An arginine on a helix of the target, a SnoaL-like domain-containing protein from Roseivivax marinus, stands out at this site, lying against tryptophans of the starting nanobody. Nearby, the target's strands expose a patch of small hydrophobic side chains. Every structure and binding outcome here comes from computation, not experiment.

Target sequence: MTEQEKLVRDFIDIVLIRENRAAAEDYFATDAQIVGLEGVAHSSRFEFLRFLSMIQSQFAFVRFEIMQAICDGTWVSLMGQLVVIERGSTRTSDERFQSSVRIEDGRIVEAHFFTDFINFFESMGRLPPRTLDRCLTGERLRFS

Starting nanobody: EVQLVESGGGLVQAGGSLRLSCVASGISFLSEKMAWYRQPPGNERDWVATIVGDNAVYADSVKGRFTVSRDNAKNTLYLQMNSLEPEDTATYYCWDNDRKIWGQGTLVTVSS

Predicted complex (target, then binder):
Amino acid sequence: MTEQEKLVRDFIDIVLIRENRAAAEDYFATDAQIVGLEGVAHSSRFEFLRFLSMIQSQFAFVRFEIMQAICDGTWVSLMGQLVVIERGSTRTSDERFQSSVRIEDGRIVEAHFFTDFINFFESMGRLPPRTLDRCLTGERLRFS
Amino acid sequence: EVQLVESGGGLVQAGGSLRLSCVASGISFLSEKMAWYRQPPGNERDWVATIVGDNAVYADSVKGRFTVSRDNAKNTLYLQMNSLEPEDTATYYCWDNDRKIWGQGTLVTVSS
Repeated sequence: MTEQEKLVRDFIDIVLIRENRAAAEDYFATDAQIVGLEGVAHSSRFEFLRFLSMIQSQFAFVRFEIMQAICDGTWVSLMGQLVVIERGSTRTSDERFQSSVRIEDGRIVEAHFFTDFINFFESMGRLPPRTLDRCLTGERLRFS
Repeated sequence: EVQLVESGGGLVQAGGSLRLSCVASGISFLSEKMAWYRQPPGNERDWVATIVGDNAVYADSVKGRFTVSRDNAKNTLYLQMNSLEPEDTATYYCWDNDRKIWGQGTLVTVSS
């Protein structure tokens, strides 16, 4: 395992699973750019941590099971399953989670995150059941 | 001072059962998110199970054999371990997620 892969695995465990957001700043370069959690626009490390705090106040990240790790140059790409429990309920999701992270001088300078938000919010009861299936069959859903 | 103290470890034959306890002192309640980890001899600490409120998620290796529960009135987290295998031999640790503290550990040895 490369040092860069270990850094990303440690970030996931300490910051995401153990929810130690105070430790997170040490993982990021000052001008790091994070993409994919709120759309196509990038976020600063502070905006990312604020987003993470908002999500983790509602959802407990329980486990990230790594299925594949690919390292090439300064890039680390991880694919795994993220298990999440909604706080105060019995609702649980199990989502494919992809991250691609560029590391320079022992710090994250660029990160890209992807997950199935439709399945996640369906599992959490925040979207109606069968939302994806209805869209795939041509239905235009309305939200009032 | 806030401390977590595990107990209930010991020597047990394969196929047997043990119940571990993790008692918190210096506080009046456990965190909503608590976990059990274990460290096999000569190996890294491995995740066993996490409980959020009363909802628990388990590692595949222990699913169906281990059960996590809590008694908030007693400030105690439990791990019921059934159908123990020699591979379950490890020091078991309690983790309080909000306070970011580990217990001291309790040794479980499963003989064949």

Numbering runs sequentially along each chain, without an antibody scheme. The arginine is target Arg18, and it meets binder Trp95, Asn97 and Trp102. CDR2 covers the hydrophobic patch, target Ala60, Val62, Val83 and Ile85, while CDR1 pairs charges with target Glu19 and Arg87. All mutations are in the binder, and each variant is built on and compared with the incumbent, the best design so far.

## Variant 1: Thr50Tyr and Val52Leu

Both mutations enlarge CDR2 side chains: Thr50 rests against target Val62, and Val52 against target Ala60 and Ile85. The result is a large predicted loss, and the starting design stays. No reliable pose emerges. The patch may lack room for the added bulk, though neither mutation can be singled out.

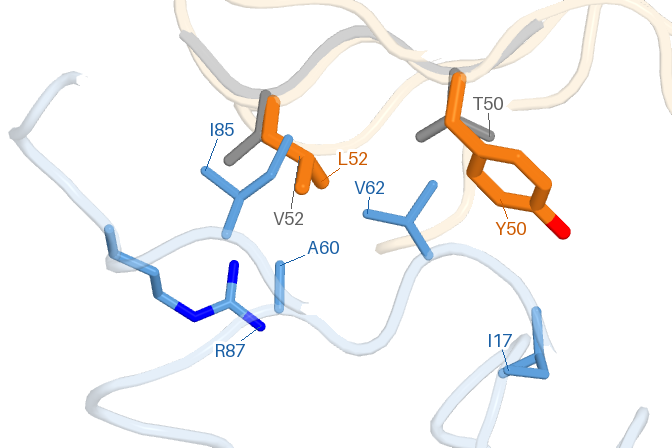
Thr50Tyr and Val52Leu overlaid on the earlier pose, with old side chains gray, new ones orange, and target residues including Ala60, Val62 and Ile85 blue. Dashes in these pictures mark polar contacts in a single prediction; a bond that most other predictions lack is treated as absent in the text.

## Variant 2: Asn97Gly and Lys100His

In CDR3, Asn97 touches target Arg18 and hydrogen-bonds to Glu19, while binder Lys100 bonds to the backbone of target Arg18 and touches Asn20. Predicted affinity is higher with the pair replaced, and this becomes the incumbent.

His100 keeps the backbone bond and lies against target Glu19, whereas Gly97 only grazes Arg18. Binder Glu32 gains a bond to the target Gly88 backbone, and binder Asp98 a salt bridge to target Arg87. The loop may settle better, through either mutation or both.

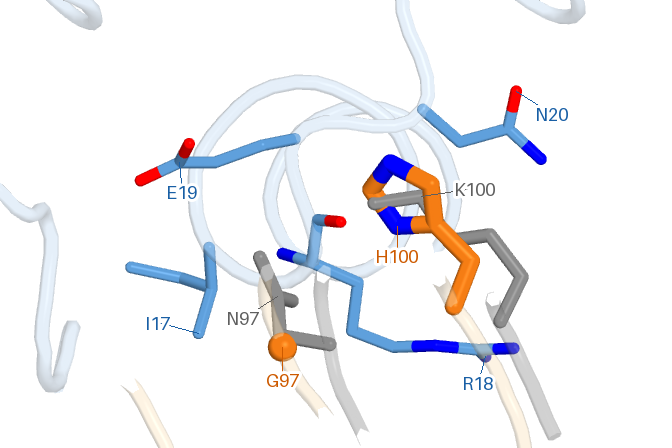
Asn97Gly and Lys100His beside target Ile17, Arg18, Glu19 and Asn20.

## Variant 3: Trp95Tyr

Trp95, the CDR3 residue leaning on target Arg18, becomes a smaller aromatic with a hydroxyl. This is expected to enhance affinity and is carried forward.

Tyr95 still lies against the arginine and now hydrogen-bonds to its backbone, which plausibly explains the benefit. Binder Asp60 also picks up a salt bridge to target Arg63, and His100 reaches target Asn20.

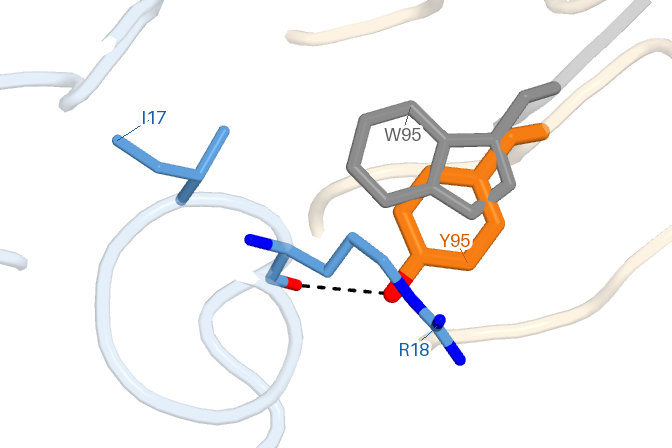
Trp95Tyr with target Ile17 and Arg18.

## Variant 4: Val57Phe and Tyr58Arg

In the incumbent's CDR2, Val57 touches only target Val62, and Tyr58 skims target Arg63. The mutations bring a predicted gain, and both join the incumbent.

Phe57 spreads across target Val62, Val83, Ile85 and Thr92, while Arg58 stays marginal. Elsewhere, binder Tyr37 meets target Arg18 and binder Asn55 regains target Ile85. Fuller burial of the hydrophobic patch by the ring is the likeliest reason, although Phe57 is not tested alone.

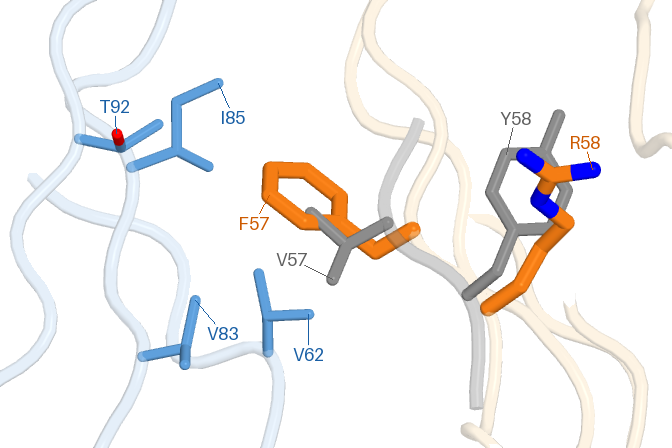
Val57Phe and Tyr58Arg with target Val62, Val83, Ile85 and Thr92.

## Variant 5: Glu32Asp and Val52Thr

Glu32 in CDR1 forms a salt bridge with target Arg87 and bonds to the Gly88 backbone; binder Val52 sits on target Ala60 and Ile85. Predicted affinity is far lower, and the model finds no convincing pose. The shorter acid may fall short of its partners, or threonine's hydroxyl may be costly to bury against nonpolar groups.

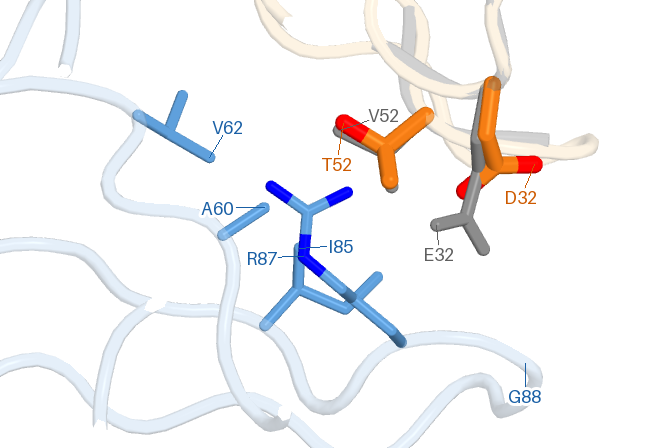
Glu32Asp and Val52Thr overlaid on the earlier pose, near target Ala60, Ile85, Arg87 and Gly88.

## Variant 6: Gly97Phe

A ring replaces Gly97, which only brushes target Arg18 and Glu19. This alone produces a large predicted loss, with no dependable pose. Sparse contact need not mean spare room: the loop probably passes too close to the target to accommodate phenylalanine.

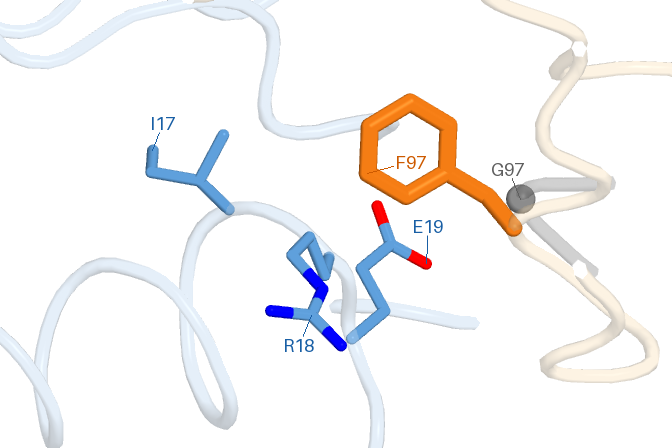
Gly97Phe overlaid on the earlier pose, beside target Ile17, Arg18 and Glu19.

## Variant 7: Lys33Arg

Lys33 in CDR1 hydrogen-bonds to the backbones of target Ile17 and Phe61 and forms a salt bridge with Glu19. Arginine keeps the charge but is expected to reduce affinity sharply, and the binder cannot be placed with confidence. Lysine's compact ammonium group probably fits between helix and strand in a way the broad, flat guanidinium cannot.

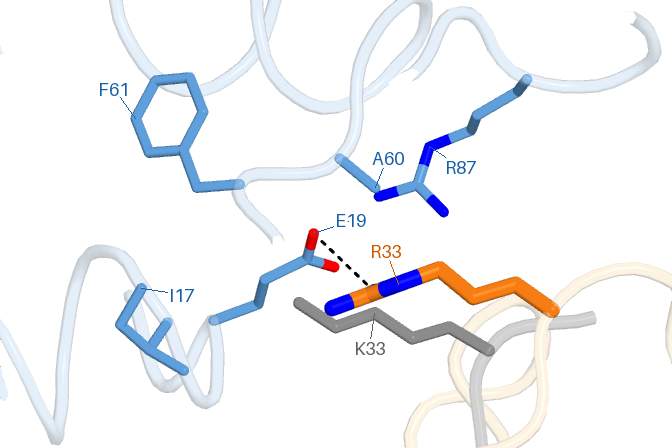
Lys33Arg among target Ile17, Glu19, Ala60 and Phe61.

## Variant 8: Asn55Gln and Tyr95Asp

Asn55 in CDR2 touches target Ile85 and bonds to the Ser89 backbone, while binder Tyr95 rests on target Arg18 and bonds to its backbone. Together the mutations give a predicted loss.

Gln55 contacts target Ile85 and Thr90 without the backbone bond. Asp95 forms a salt bridge with target Arg18, but binder Tyr37 loses touch with that arginine. The new charge pair apparently does not repay the lost packing and hydrogen bonds.

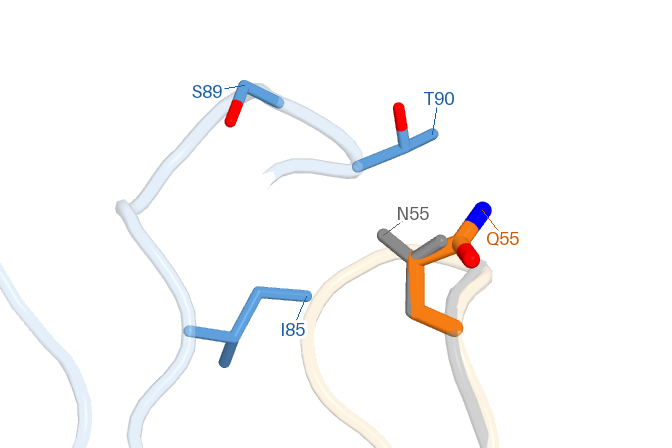
Asn55Gln with target Ile85, Ser89 and Thr90.

## Variant 9: Phe57Val and His100Lys

Both positions revert to their starting residues. Phe57 spans the hydrophobic patch, and His100 by now bonds to the backbones of target Arg18 and Glu19. Predicted affinity is lower.

Val57 reaches only target Val62. Lys100 touches target Glu19 but loses the backbone bonds and brings its positive charge near target Arg21. Either change could account for the result.

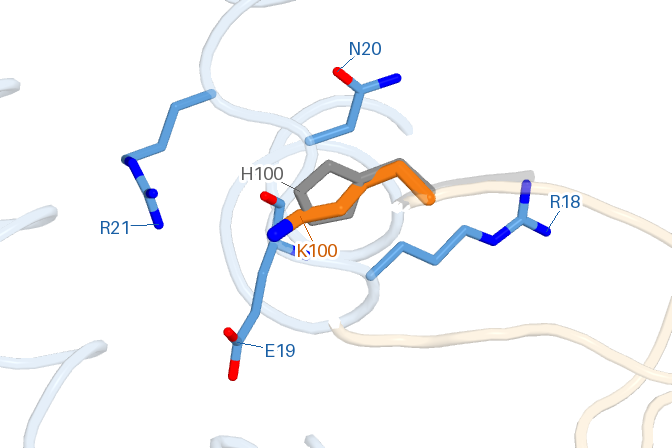
His100Lys beside target Arg18, Glu19, Asn20 and Arg21.

## Variant 10: Lys33Arg and Asp98Asn

Lys33 links target Ile17, Glu19 and Phe61; Asp98 in CDR3 pairs with target Arg87 but sits near the like-charged Glu19. A large predicted loss follows.

The binder adopts another pose, with Arg33 at target Ala22, Ala23 and Asp26, and Asn98 bonded to target Asn20. Removing the acid does not rescue Lys33Arg, which may be enough by itself to disrupt the original arrangement.

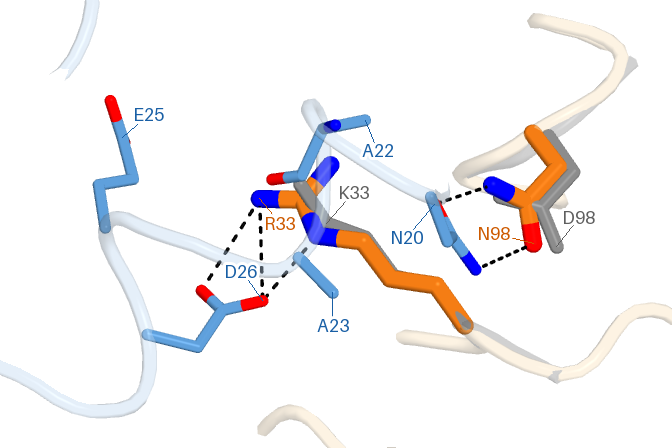
Lys33Arg and Asp98Asn near target Asn20, Ala22, Ala23 and Asp26, with the old binder overlaid on the new pose.

## Variant 11: Lys33Ser and Phe57Leu

Smaller residues replace Lys33, with its backbone bonds and salt bridge, and Phe57, which covers the hydrophobic patch. The pair is expected to reduce affinity greatly.

In the altered pose, Ser33 bonds to the backbone of target Thr90, and Leu57 lies on target Ala60, Ile85 and Arg87. Serine is presumably too short to do lysine's job; leucine's share is unresolved.

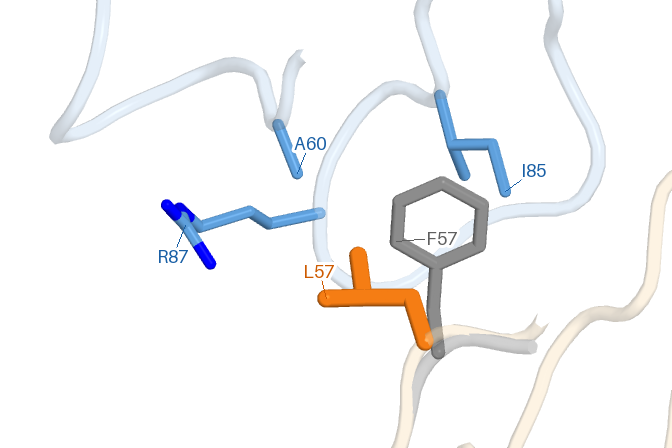
Phe57Leu near target Ala60, Ile85 and Arg87, with the old binder overlaid on the new pose.

## Variant 12: Thr50Ser

Thr50, which sits against target Val62, loses just a methyl group. Predicted affinity is far lower. The binder docks differently, with Ser50 hydrogen-bonded to target Asp26. The methyl may help seat CDR2, but that contact hardly explains so large an effect.

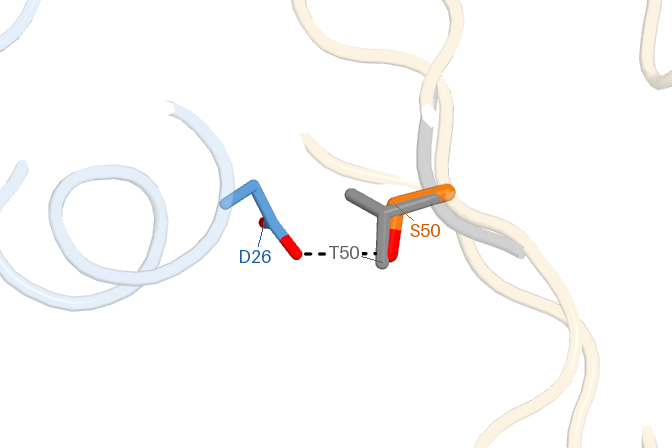
Thr50Ser with target Asp26, the old binder overlaid on the new pose.

## Variant 13: Glu32Tyr and Arg58Trp

Aromatics replace Glu32, the partner of target Arg87 and Gly88, and Arg58, which scarcely reaches target Arg63. The outcome is a predicted loss.

Tyr32 preserves the packing and the backbone bond but cannot form the salt bridge. Trp58 remains peripheral, and binder Trp47 gains contact with target Val62. The missing charge pair is the most evident candidate, though it is not isolated.

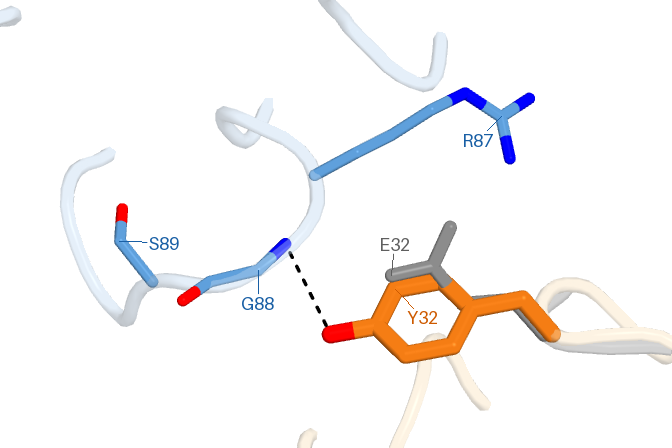
Glu32Tyr with target Arg87, Gly88 and Ser89.

## Variant 14: Tyr95Trp and Gly97Ile

Both mutations add bulk near target Arg18, where binder Tyr95 bonds to the backbone and Gly97 makes glancing contact. They are expected to reduce affinity severely, and no trustworthy pose results. Since earlier designs dock with Trp95, crowding by the branched isoleucine seems the greater problem.

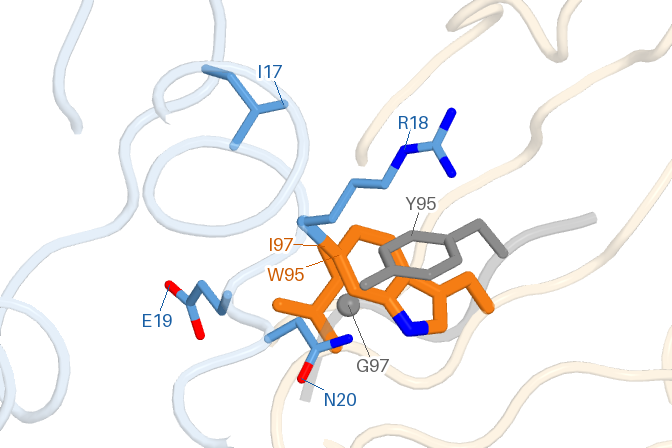
Tyr95Trp and Gly97Ile beside target Ile17, Arg18, Glu19 and Asn20.

## Variant 15: Lys33Arg and Phe57Trp

Larger relatives replace Lys33, at target Ile17, Glu19 and Phe61, and Phe57, on the hydrophobic patch. The predicted loss is large, and the pose is uncertain. Lys33Arg does this alone, so little can be learned about tryptophan at binder position 57.

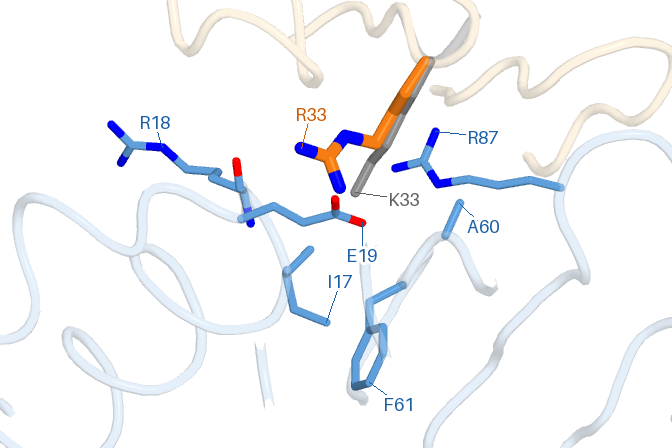
Lys33Arg overlaid on the earlier pose, near target Ile17, Glu19 and Phe61.

## Variant 16: Lys33Tyr and Phe57Val

Lys33, the charge partner of target Glu19, becomes aromatic, while Phe57 gives up its ring over the strands. Predicted affinity is much lower.

Tyr33 bonds to the target Ile17 backbone and touches Glu19 and Ala60, but the salt bridge and the bond to target Phe61 are gone. Val57 again reaches only target Val62, and binder Glu32 loses its backbone bond. Both polar anchoring and hydrophobic burial probably suffer.

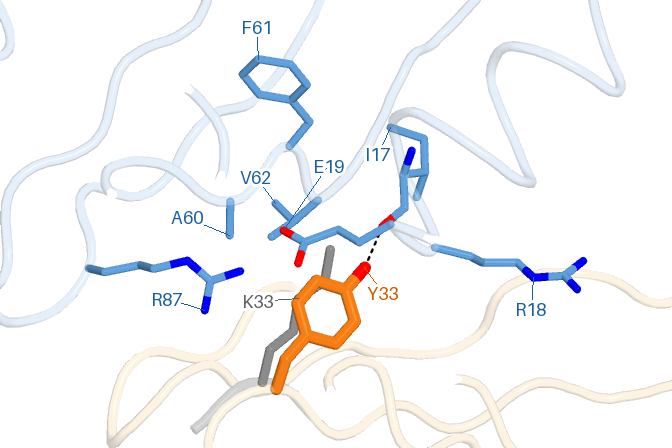
Lys33Tyr among target Ile17, Glu19, Ala60 and Phe61.

## Variant 17: Tyr95Trp and Gly97Leu

Tyr95, bonded to target Arg18, returns to tryptophan, and leucine replaces the lightly touching Gly97. This brings a large predicted loss, without a credible pose. Leucine fares like isoleucine and phenylalanine, suggesting that binder position 97 lacks room or needs glycine's backbone freedom.

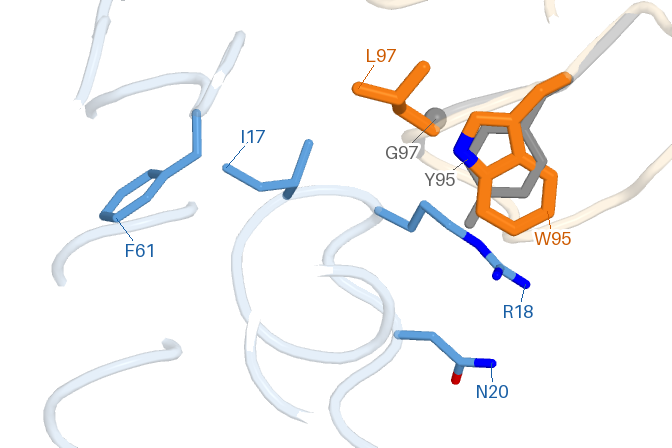
Tyr95Trp and Gly97Leu overlaid on the earlier pose, near target Ile17, Arg18 and Asn20.

## Variant 18: Tyr95Trp and His100Lys

Tyr95 and His100 both bond to the backbone of target Arg18, and the histidine also to that of Glu19. Restoring the starting residues is expected to reduce affinity.

Trp95 touches target Arg18, and Lys100 touches Arg18 and Glu19, but the backbone bonds vanish, which likely explains the decline. It is milder than in variants 14 and 17, further implicating their bulk at position 97.

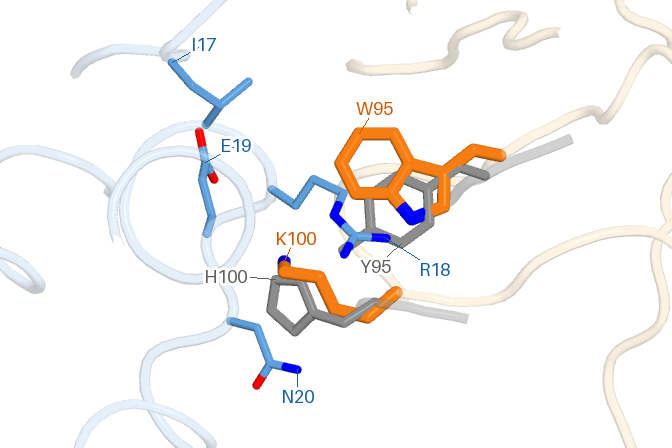
Tyr95Trp and His100Lys with target Ile17, Arg18, Glu19 and Asn20.

## What the target wants

The best design is variant 4, carrying Val57Phe, Tyr58Arg, Trp95Tyr, Asn97Gly and Lys100His. Its predicted affinity is far higher than the starting nanobody's, and its interface is modelled with confidence.

Final nanobody: EVQLVESGGGLVQAGGSLRLSCVASGISFLSEKMAWYRQPPGNERDWVATIVGDNAFRADSVKGRFTVSRDNAKNTLYLQMNSLEPEDTATYYCYDGDRHIWGQGTLVTVSS

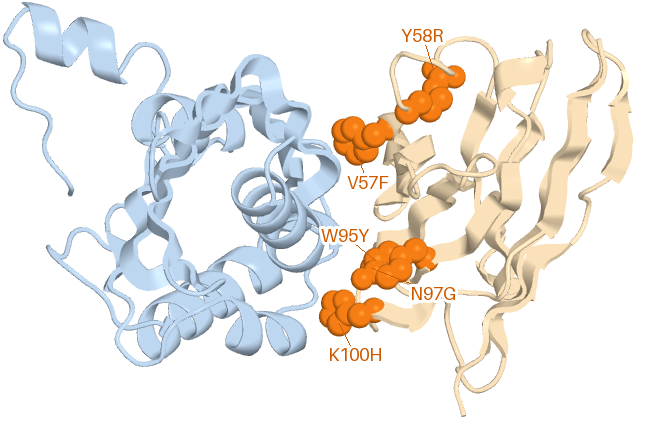
The final complex, with the target pale blue, the binder pale orange and side chains that differ from the start as orange spheres.

The predictions favor lysine at binder position 33, joining the backbones of target Ile17 and Phe61 while pairing with Glu19. Every variant that replaces it, even with arginine, shows a large predicted loss. Around target Arg18 they favor rings that also hydrogen-bond to the backbone, binder Tyr95 and His100, with glycine at 97.

Over the target's hydrophobic strands, the preferred arrangement is a broad phenylalanine at binder position 57 beside the compact, branched Thr50 and Val52. Binder Glu32 and Asp98 supply acids for target Arg87, while position 58 makes little contact. Several of these preferences rest on paired mutations and are correspondingly less certain.

The predictions argue against bulk at binder position 97, shrinking Phe57, resizing the snug pair at 50 and 52, and giving up backbone hydrogen bonds. At this site, even a conservative mutation can be expected to cost affinity if it alters a side chain's reach or shape.